# Side-chain swaps in a minibinder for Immunity protein 26

The target is Immunity protein 26 from Pseudomonadota.

Target sequence: MRRKQKIEVVQAFEPSRKHIRAGDVFIYRMSNGLDYYGLVAKHKFDLGGFKNCLLLYFFDATAQDVEINELSVRKHGLLFAPTLGGSECWREGYFSTLRRVELTGEMVYPNHYFKYPQGIADENINLVDKPDPSIPIGYAAYPVGLTLLDYIEDSLN

Starting binder sequence: MKLSLKELKEFIIGNRFKIDLKRYYVIPAINKDKNGKEFLYIAFPPGKKRKPLKKITREILKKLEENGLIKVEEDEDYIVIYPAE

Computed backbone of the complex, before any changes:
């Protein structure tokens, strides 16, 4: 932060209007030249009043160091908890899909939890007293537009 | 003055959209508590350095609360707005 140069997500790729589906592995490029992996864990995902969303993972793993078949939530972890999103970062040329893979138990958590004002909830908005502590807790919220870039940048700076 | 949560949500969205189109924007949502009482909430981005509400919006919320129309609760994760009573 103080002596470290701030790194930003670069608009490095061709804009895409292709359909986005669960299993899509994508990259985004930081201004330091590193490409980080993301994964579409779910599509057409409903969370309470948020309909037809993507559920996105942002791995703490770069394409320079990790092959797609090595991606693991246990080995690499996520920069931040699984997050709702839309297609804006692809349409604006920030994210670029590399290929679609079959999702494995290494690549995705078996459950997802989201913080609500009333407590922690599952994917069906049922409150959960004892979520699995190995699974990160996200937010029941939808970042609009390019706000995912802010999440990425806050995590990497 | 009578103010619905839907109208307040639309006002907040319109004000944020008109003034802050860039980033750090999360959609306000209406939900129900365990007793069925509706509330409006605004989630903050994780790891945020500042809360993404314009000064004018905060002033309006404060005035509505002072006039007894809403009750506002805020913590590190959320602003939660209840209708009065």
């Amino acid at each position: 932060m103080r002596r470290k140069q701030k790194i930003e997500v670069v608009q490095a790729f061709e804009p895409s209007r292709k359909h986005i589906r669960a299993g899509d592995v994508f990259i985004y490029r930081m201004s330091n030249g590193l490409d980080y992996y993301g994964l579409v864990a779910k599509h057409k995902f409903d969370l309470g009043g948020f309909k037809n969303c993507l559920l996105l993972y942002f791995f703490d793993a770069t394409a320079q160091d990790v092959e797609i078949n090595e991606l693991s939530v246990r080995k690499h972890g996520l920069l931040f908890a699984p997050t709702l999103g839309g297609s804006e970062c692809w349409r604006e040329g920030y994210f670029s899909t590399l290929r679609r893979v079959e999702l494995t138990g290494e690549m995705v958590y078996p459950n997802h939890y989201f913080k609500y004002p009333q407590g922690i909830a599952d994917e069906n908005i049922n409150l959960v007293d004892k979520p699995d502590p190995s699974i990160p807790i996200g937010y029941a919220a939808y970042p609009v537009g390019l706000t995912l870039l802010d999440y990425i940048e806050d995590s990497l700076n | 003055m009578k103010l619905s949560l839907k109208e307040l949500k639309e006002f907040i969205i319109g004000n944020r959209f008109k003034i802050d189109l860039k980033r750090y924007y999360v959609i306000p949502a209406i939900n129900k508590d365990k007793n069925g009482k509706e509330f409006l909430y605004i989630a903050f981005p994780p790891g945020k350095k500042r809360k993404p509400l314009k000064k004018i919006t905060r002033e309006i919320l404060k005035k509505l609360e002072e006039n007894g129309l809403i009750k506002v609760e805020e913590d590190e994760d959320y602003i939660v707005i209840y209708p009065a009573e």

All structures and binding effects described here are computed, and none has been measured.

## The binder's strands and loops

The first mutant carries Y78L, replacing an aromatic side chain in the binder's fourth strand with a branched aliphatic one. The starting design, which is the current lead, has no reliable modelled position on the target, so Tyr78 has no known partners. Predicted affinity falls. The mutant also lacks a dependable pose, leaving no contacts to explain the loss.

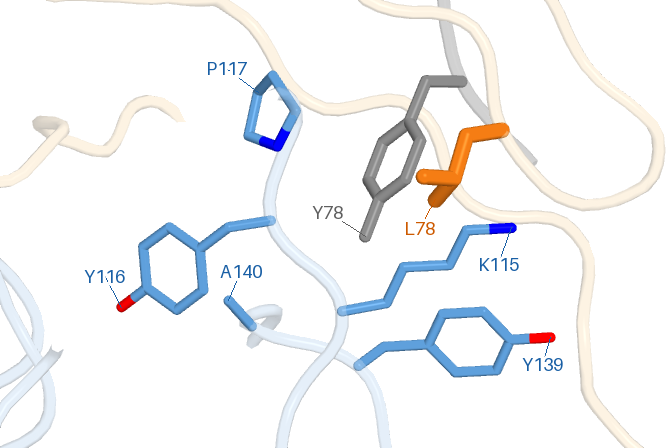
Y78L is shown with the old side chain in gray, the new one in orange, and target residues Lys115, Tyr116, Pro117, Tyr139 and Ala140 in blue. Here and below, any dashes link polar atoms that lie close in one sampled model; the text goes by what most predictions agree on, which may be fewer bonds.

I27G+F39T removes the side chain of the binder's loop residue Ile27 and makes Phe39, in its second strand, small and polar. The pair scores below the current lead. Losing hydrophobic bulk could cost binding surface or internal packing, but the placement remains too uncertain to say.

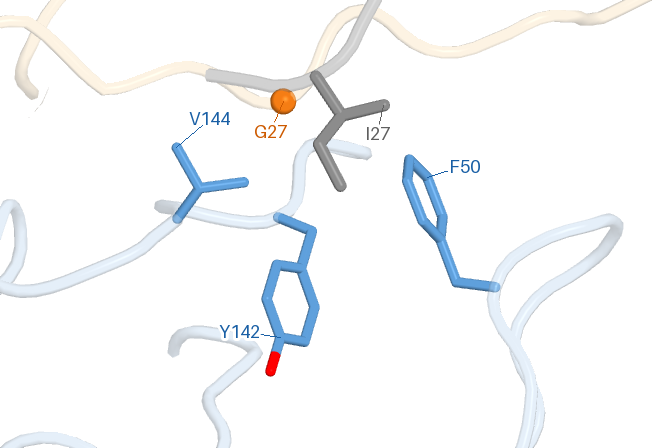
I27G is shown with target residues Phe50, Tyr142 and Val144.

K22V trades a long, positive side chain in the same binder loop for a short hydrophobic one. Predicted affinity is about unchanged, the pose stays unresolved, and the swap is not kept.

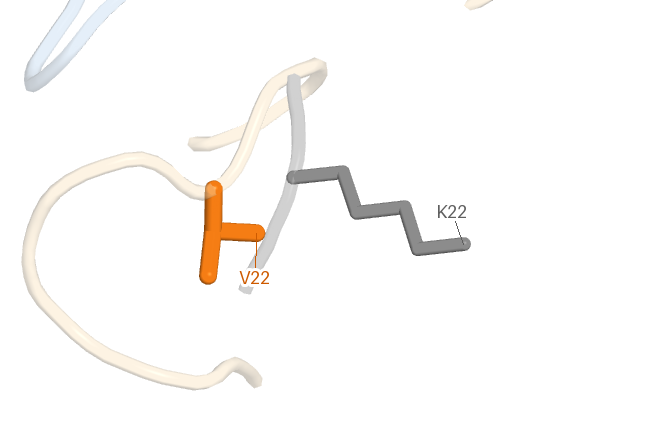
K22V is shown with no target residue close enough to draw.

K49Y+Y78L combines leucine at binder position 78 with an aromatic ring in place of Lys49, in the second helix. This mutant is a poorer predicted binder, again without a trustworthy pose. Since Y78L alone also loses ground, the part played by Tyr49 is unclear.

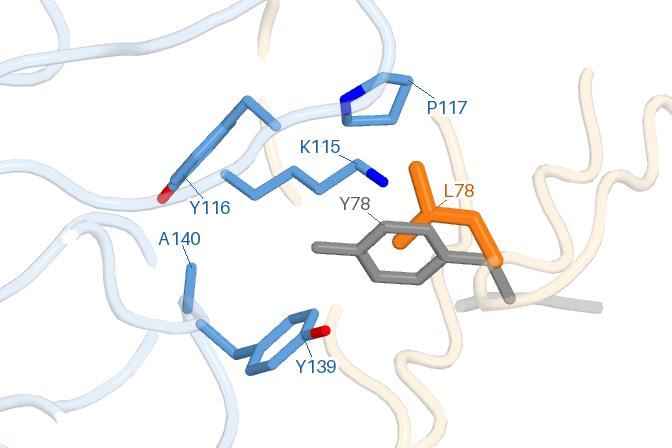
Y78L, from the double mutant, is shown with target residues Lys115, Tyr116, Pro117, Tyr139 and Ala140.

Y25Q replaces the ring of the binder's loop residue Tyr25 with a flexible amide. It ranks about level with the current lead and finds no definite place on the target.

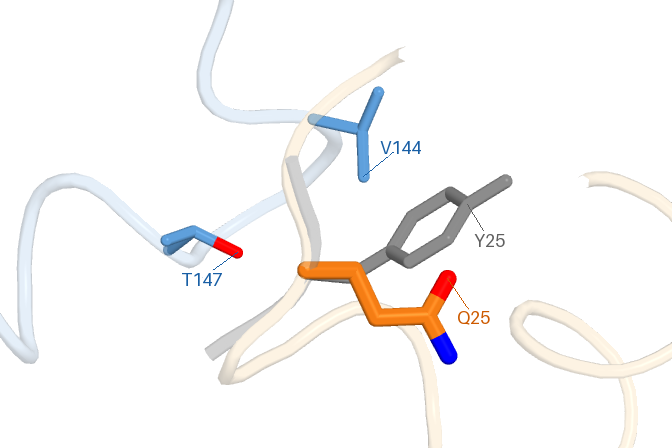
Y25Q is shown with target residues Val144 and Thr147.

R23F+F39N puts a ring in place of the charged Arg23 in the binder's loop and takes one away in its second strand. Predicted affinity falls. With no credible complex to inspect, the loss cannot be assigned to either swap.

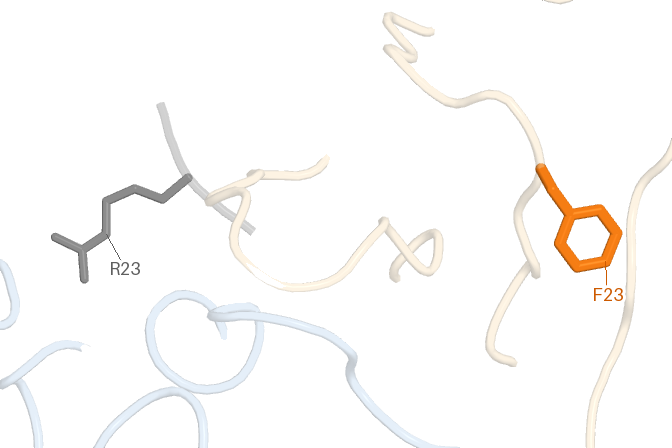
R23F is shown with the old binder laid onto the new pose and no target residue close enough to draw.

F39L+Y41A removes two aromatic rings from the binder's second strand. The mutant ranks lower, and its position is still uncertain. Every mutant that alters Phe39 has lost ground, but each has a second swap that could be responsible.

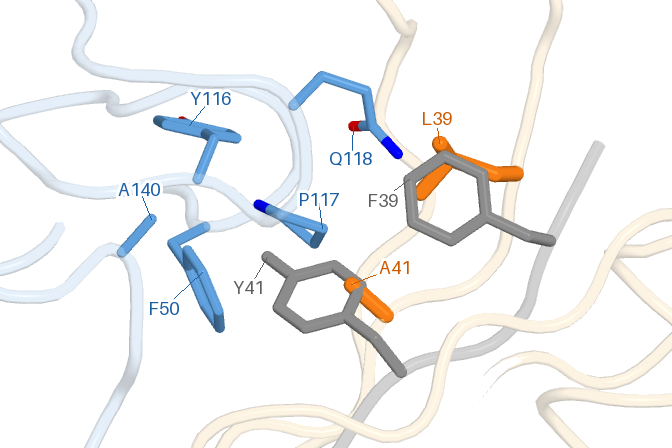
F39L+Y41A is shown with target residues Phe50, Tyr116, Pro117, Gln118 and Ala140.

K32R keeps the positive charge in the binder's first strand while spreading it over a guanidinium group. It scores about the same as the current lead and leaves the docking unsettled.

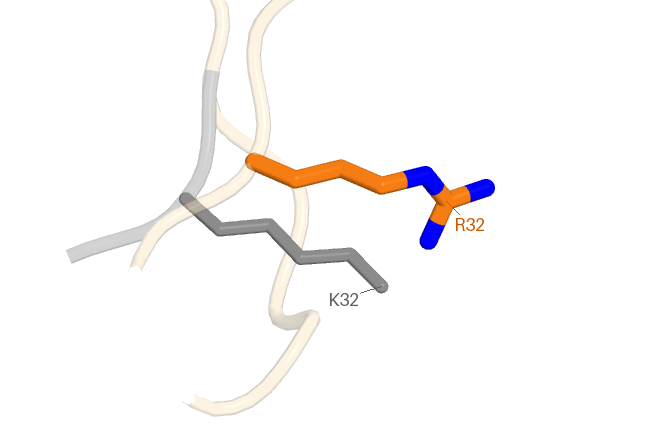
K32R is shown with no target residue close enough to draw.

K22E+K32Y reverses the charge of the binder's Lys22 and makes Lys32 aromatic. The result is a poorer predicted binder with no reliable pose. Less positive charge might matter, though K22V removed one charge without evident cost.

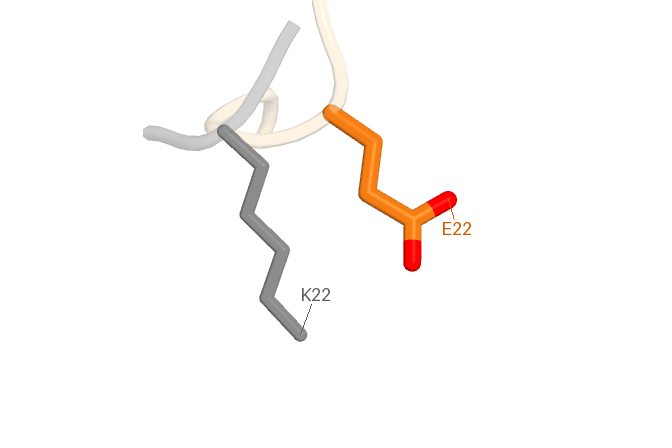
K22E is shown with the old binder laid onto the new pose and no target residue close enough to draw.

## The 22–27 loop and the fourth strand

V26L lengthens a hydrophobic side chain in the binder's loop by one carbon. Predicted affinity holds roughly steady, and no firm pose emerges. The starting design remains the current lead.

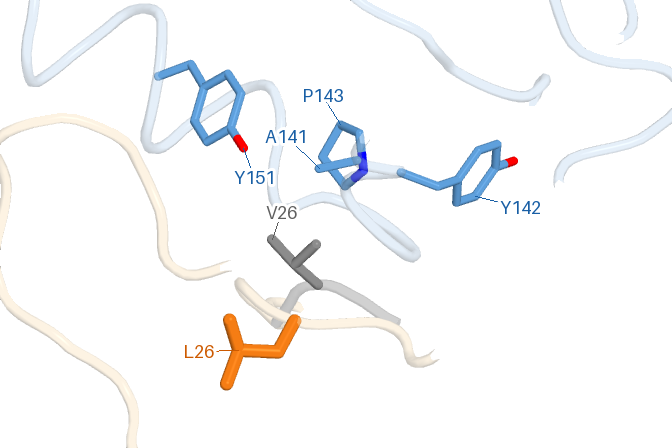
V26L is shown with target residues Ala141, Tyr142, Pro143 and Tyr151.

Y78F removes only the hydroxyl from the binder's Tyr78, whose partners are still unknown. Predicted affinity rises sharply, and this mutant becomes the current lead. The binder now has a well-defined pose, with Phe78 resting against the target's Lys115, Tyr116, Pro117 and Tyr139.

Aromatic rings, a proline and the hydrocarbon stem of a lysine make a good setting for a flat, nonpolar side chain. Tyrosine's hydroxyl may be too bulky here, or costly to strip of water. Nonpolar character alone seems insufficient, since leucine scored below tyrosine, so the site probably wants the ring as well.

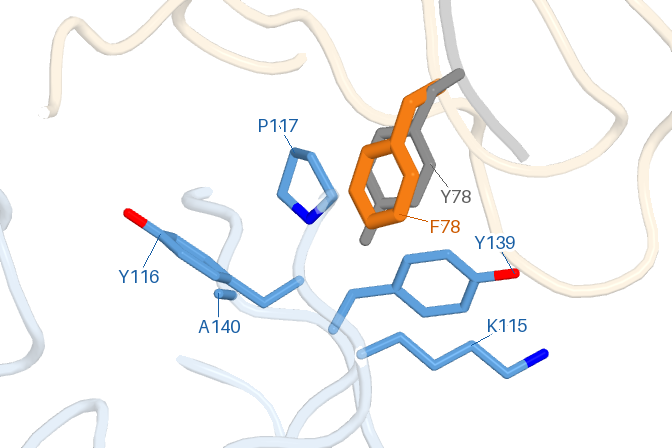
Y78F is shown with target residues Lys115, Tyr116, Pro117, Tyr139 and Ala140.

Y24W+Y25G changes two neighbours in the binder's loop. Tyr24 lies against the target's Asp150 and Asp154, hydrogen-bonds to Asp154, and uses its backbone to bond to Thr147 and Asp150. Tyr25 leans on the target's Val144, while its backbone bonds to Thr147 and to the backbone of Val144. The double mutant ranks higher and takes over as the current lead.

Trp24 keeps the backbone bond to Thr147 but leaves both aspartates, and the binder's Lys51 gains a salt bridge with Asp150. Gly25 retains both of its backbone bonds, which need no side chain. The loop may sit more comfortably this way, but the two swaps cannot be credited separately.

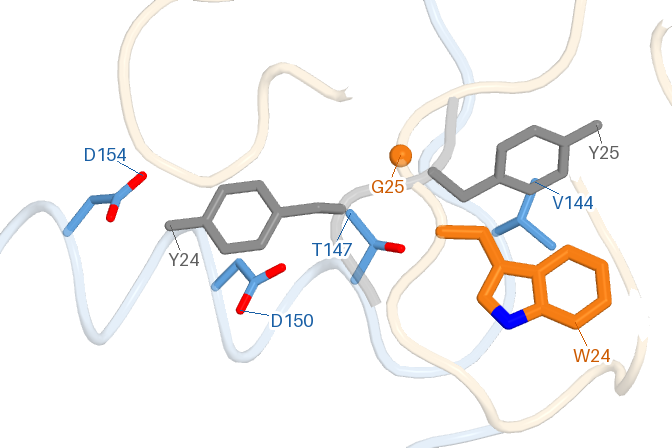
Y24W+Y25G is shown with target residues Val144, Thr147, Asp150 and Asp154.

## The second helix and the 22–27 loop

L53Y alters a residue in the binder's second helix that has no lasting contact with the target. The mutant is a better predicted binder, and the swap is carried forward. Tyr53 makes no steady contact either. Elsewhere, the binder's Lys22 now lies against the target's Leu146, and its Lys49 packs against Asp150, taking over the salt bridge from Lys51. The benefit is probably indirect, perhaps through a shift in how the helix sits.

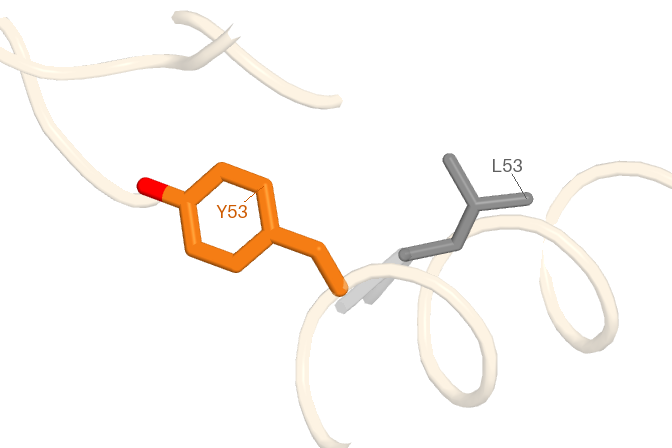
L53Y is shown with the old binder laid onto the new pose and no target residue close enough to draw.

W24R puts a positive side chain in place of the binder's Trp24, which in the current lead covers the target's Val144 and bonds through its backbone to Thr147. Predicted affinity falls. Arg24 forms a salt bridge with the target's Asp150 and touches Leu146 and Thr147, but both of tryptophan's contacts are gone. The binder's Lys22 and Arg23 also stop packing against Leu146, and Lys22 loses its backbone bond to it. An exposed salt bridge apparently cannot repay this loosening of the loop.

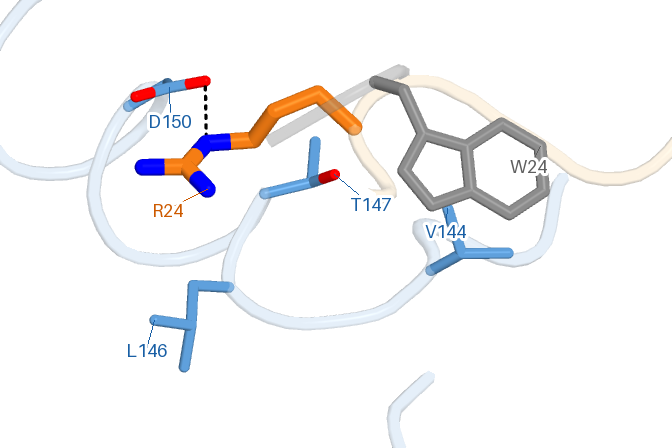
W24R is shown with target residues Val144, Leu146, Thr147 and Asp150.

W24R+N31S repeats that swap and shortens Asn31, a residue in the binder's first strand that only grazes the target's Tyr116. It scores below the current lead. Ser31 brushes Tyr116 and Gln118, and the binder's Tyr53 gains a hydrogen bond to the target's Asp150. Arg24 behaves as before and the same Leu146 contacts disappear, so arginine is the likely cause again.

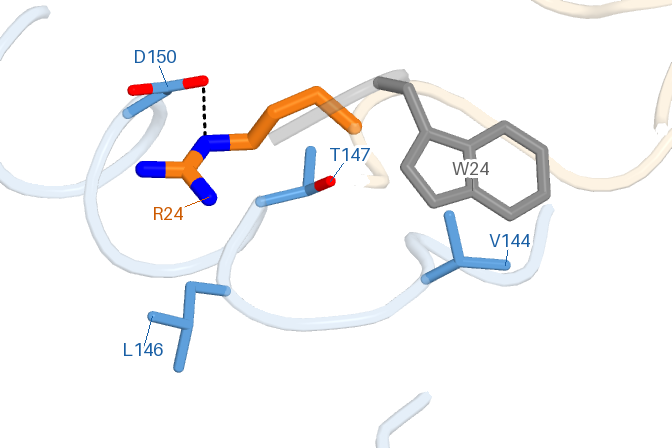
W24R, from the double mutant, is shown with target residues Val144, Leu146, Thr147 and Asp150.

V26Y enlarges the binder's Val26, which nestles against the target's Ala141. This mutant ranks lower. Tyr26 reaches the target's Pro143, Thr147 and Tyr151, hydrogen-bonding to the last, and the binder's Tyr41, Ala43 and Pro45 gain packing around Ala140 and Ala141. However, position 26 leaves Ala141, and the binder's Arg50 loses its hydrogen bond to the target's Tyr139. The large ring may force a less favorable fit despite the added contacts. Leucine made little difference here, but it was tried before the binder had a defined pose.

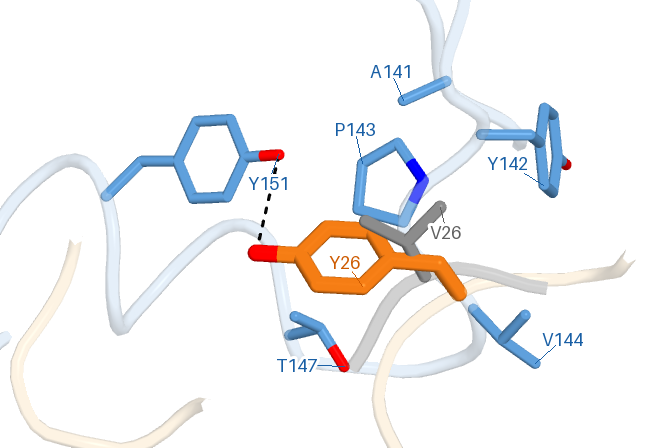
V26Y is shown with target residues Ala141, Tyr142, Pro143, Val144, Thr147 and Tyr151.

## The loop entering the second helix

G47D+R50Y changes the binder's Gly47, a loop residue that just skims the target's Asp154, and its Arg50, the helix residue bonded to the target's Tyr139. Predicted affinity falls steeply. Tyr50 settles against the target's Thr147 and Tyr151, giving up the Tyr139 bond. Asp47 brings a negative charge near Asp154, and the binder's Lys48 loses its packing and backbone bond to that residue. Charge repulsion, a distorted loop and the missing arginine could all contribute.

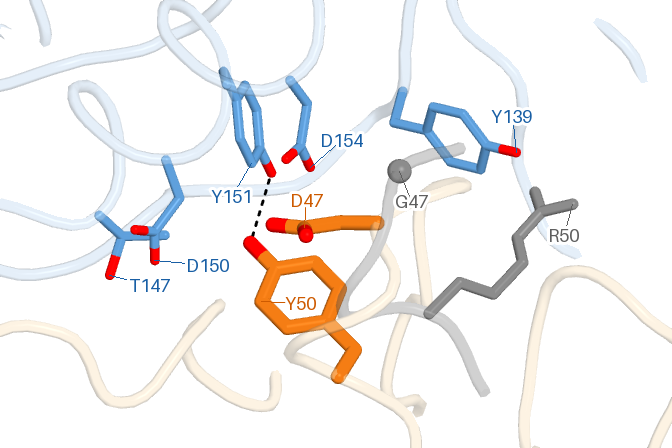
G47D+R50Y is shown with target residues Tyr139, Thr147, Asp150, Tyr151 and Asp154.

G47S gives the same binder glycine, at the edge of the target's Asp154, a small uncharged side chain. The mutant is a far poorer predicted binder. Ser47 hydrogen-bonds to Asp154, and the binder's Lys49 gains a salt bridge with the target's Glu153. The binder's Lys48 also moves away from the like charge of the target's Lys6, yet the bond from Arg50 to Tyr139 is lost.

Because serine alone is so costly, repulsion is not needed to explain the trouble at position 47. Glycine can adopt backbone angles that strain other residues, and the loop may need these to position Arg50.

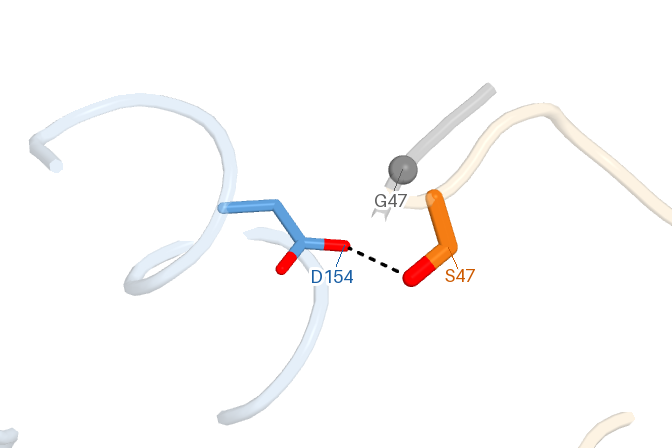
G47S is shown with target residue Asp154.

## What the target wants

The best design carries Y24W+Y25G+L53Y+Y78F. It ranks far higher than the start and has a confidently predicted interface.

Final binder sequence: MKLSLKELKEFIIGNRFKIDLKRWGVIPAINKDKNGKEFLYIAFPPGKKRKPYKKITREILKKLEENGLIKVEEDEDFIVIYPAE

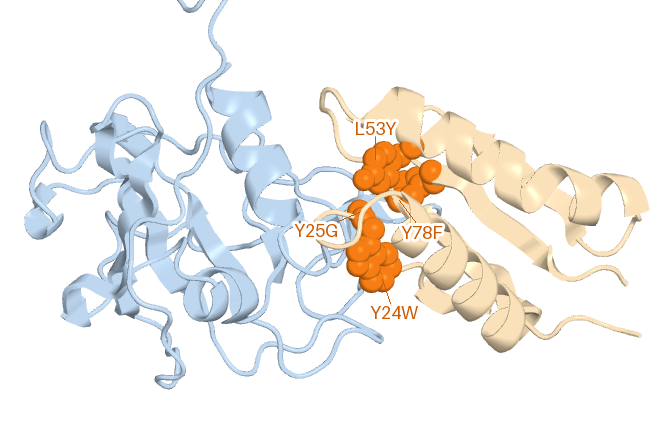
The whole final complex is shown with the target in pale blue, the binder in pale orange, and the side chains that differ from the start as orange spheres.

Above all, the predictions favor phenylalanine over tyrosine or leucine at binder position 78, facing the target's Lys115, Tyr116, Pro117 and Tyr139. The binder's Tyr41 and Val80 share the Pro117 patch, and its Asp77 forms a salt bridge with Lys115.

They also favor a binder loop that follows the target's backbone, with hydrogen bonds from positions 22, 25 and 27 to Leu146, Val144 and Tyr142. The preferred loop pairs Trp24 with Gly25 and keeps the compact Val26. Its Ile27 supplies hydrophobic packing against the target's Phe50, Tyr142 and Val144, though that side chain was never tested alone.

The target's acidic helix is met by positive binder residues in the model, with Arg23 pairing with Asp150 and Glu153, and Lys49 with Asp150. Nearby in the binder, the predictions favor keeping Gly47, preserving the Arg50 bond to the target's Tyr139, and placing tyrosine at 53. They disfavor arginine at 24, tyrosine at 26 and serine or probably aspartate at 47, where a new salt bridge or hydrogen bond can come at the expense of contacts already in place.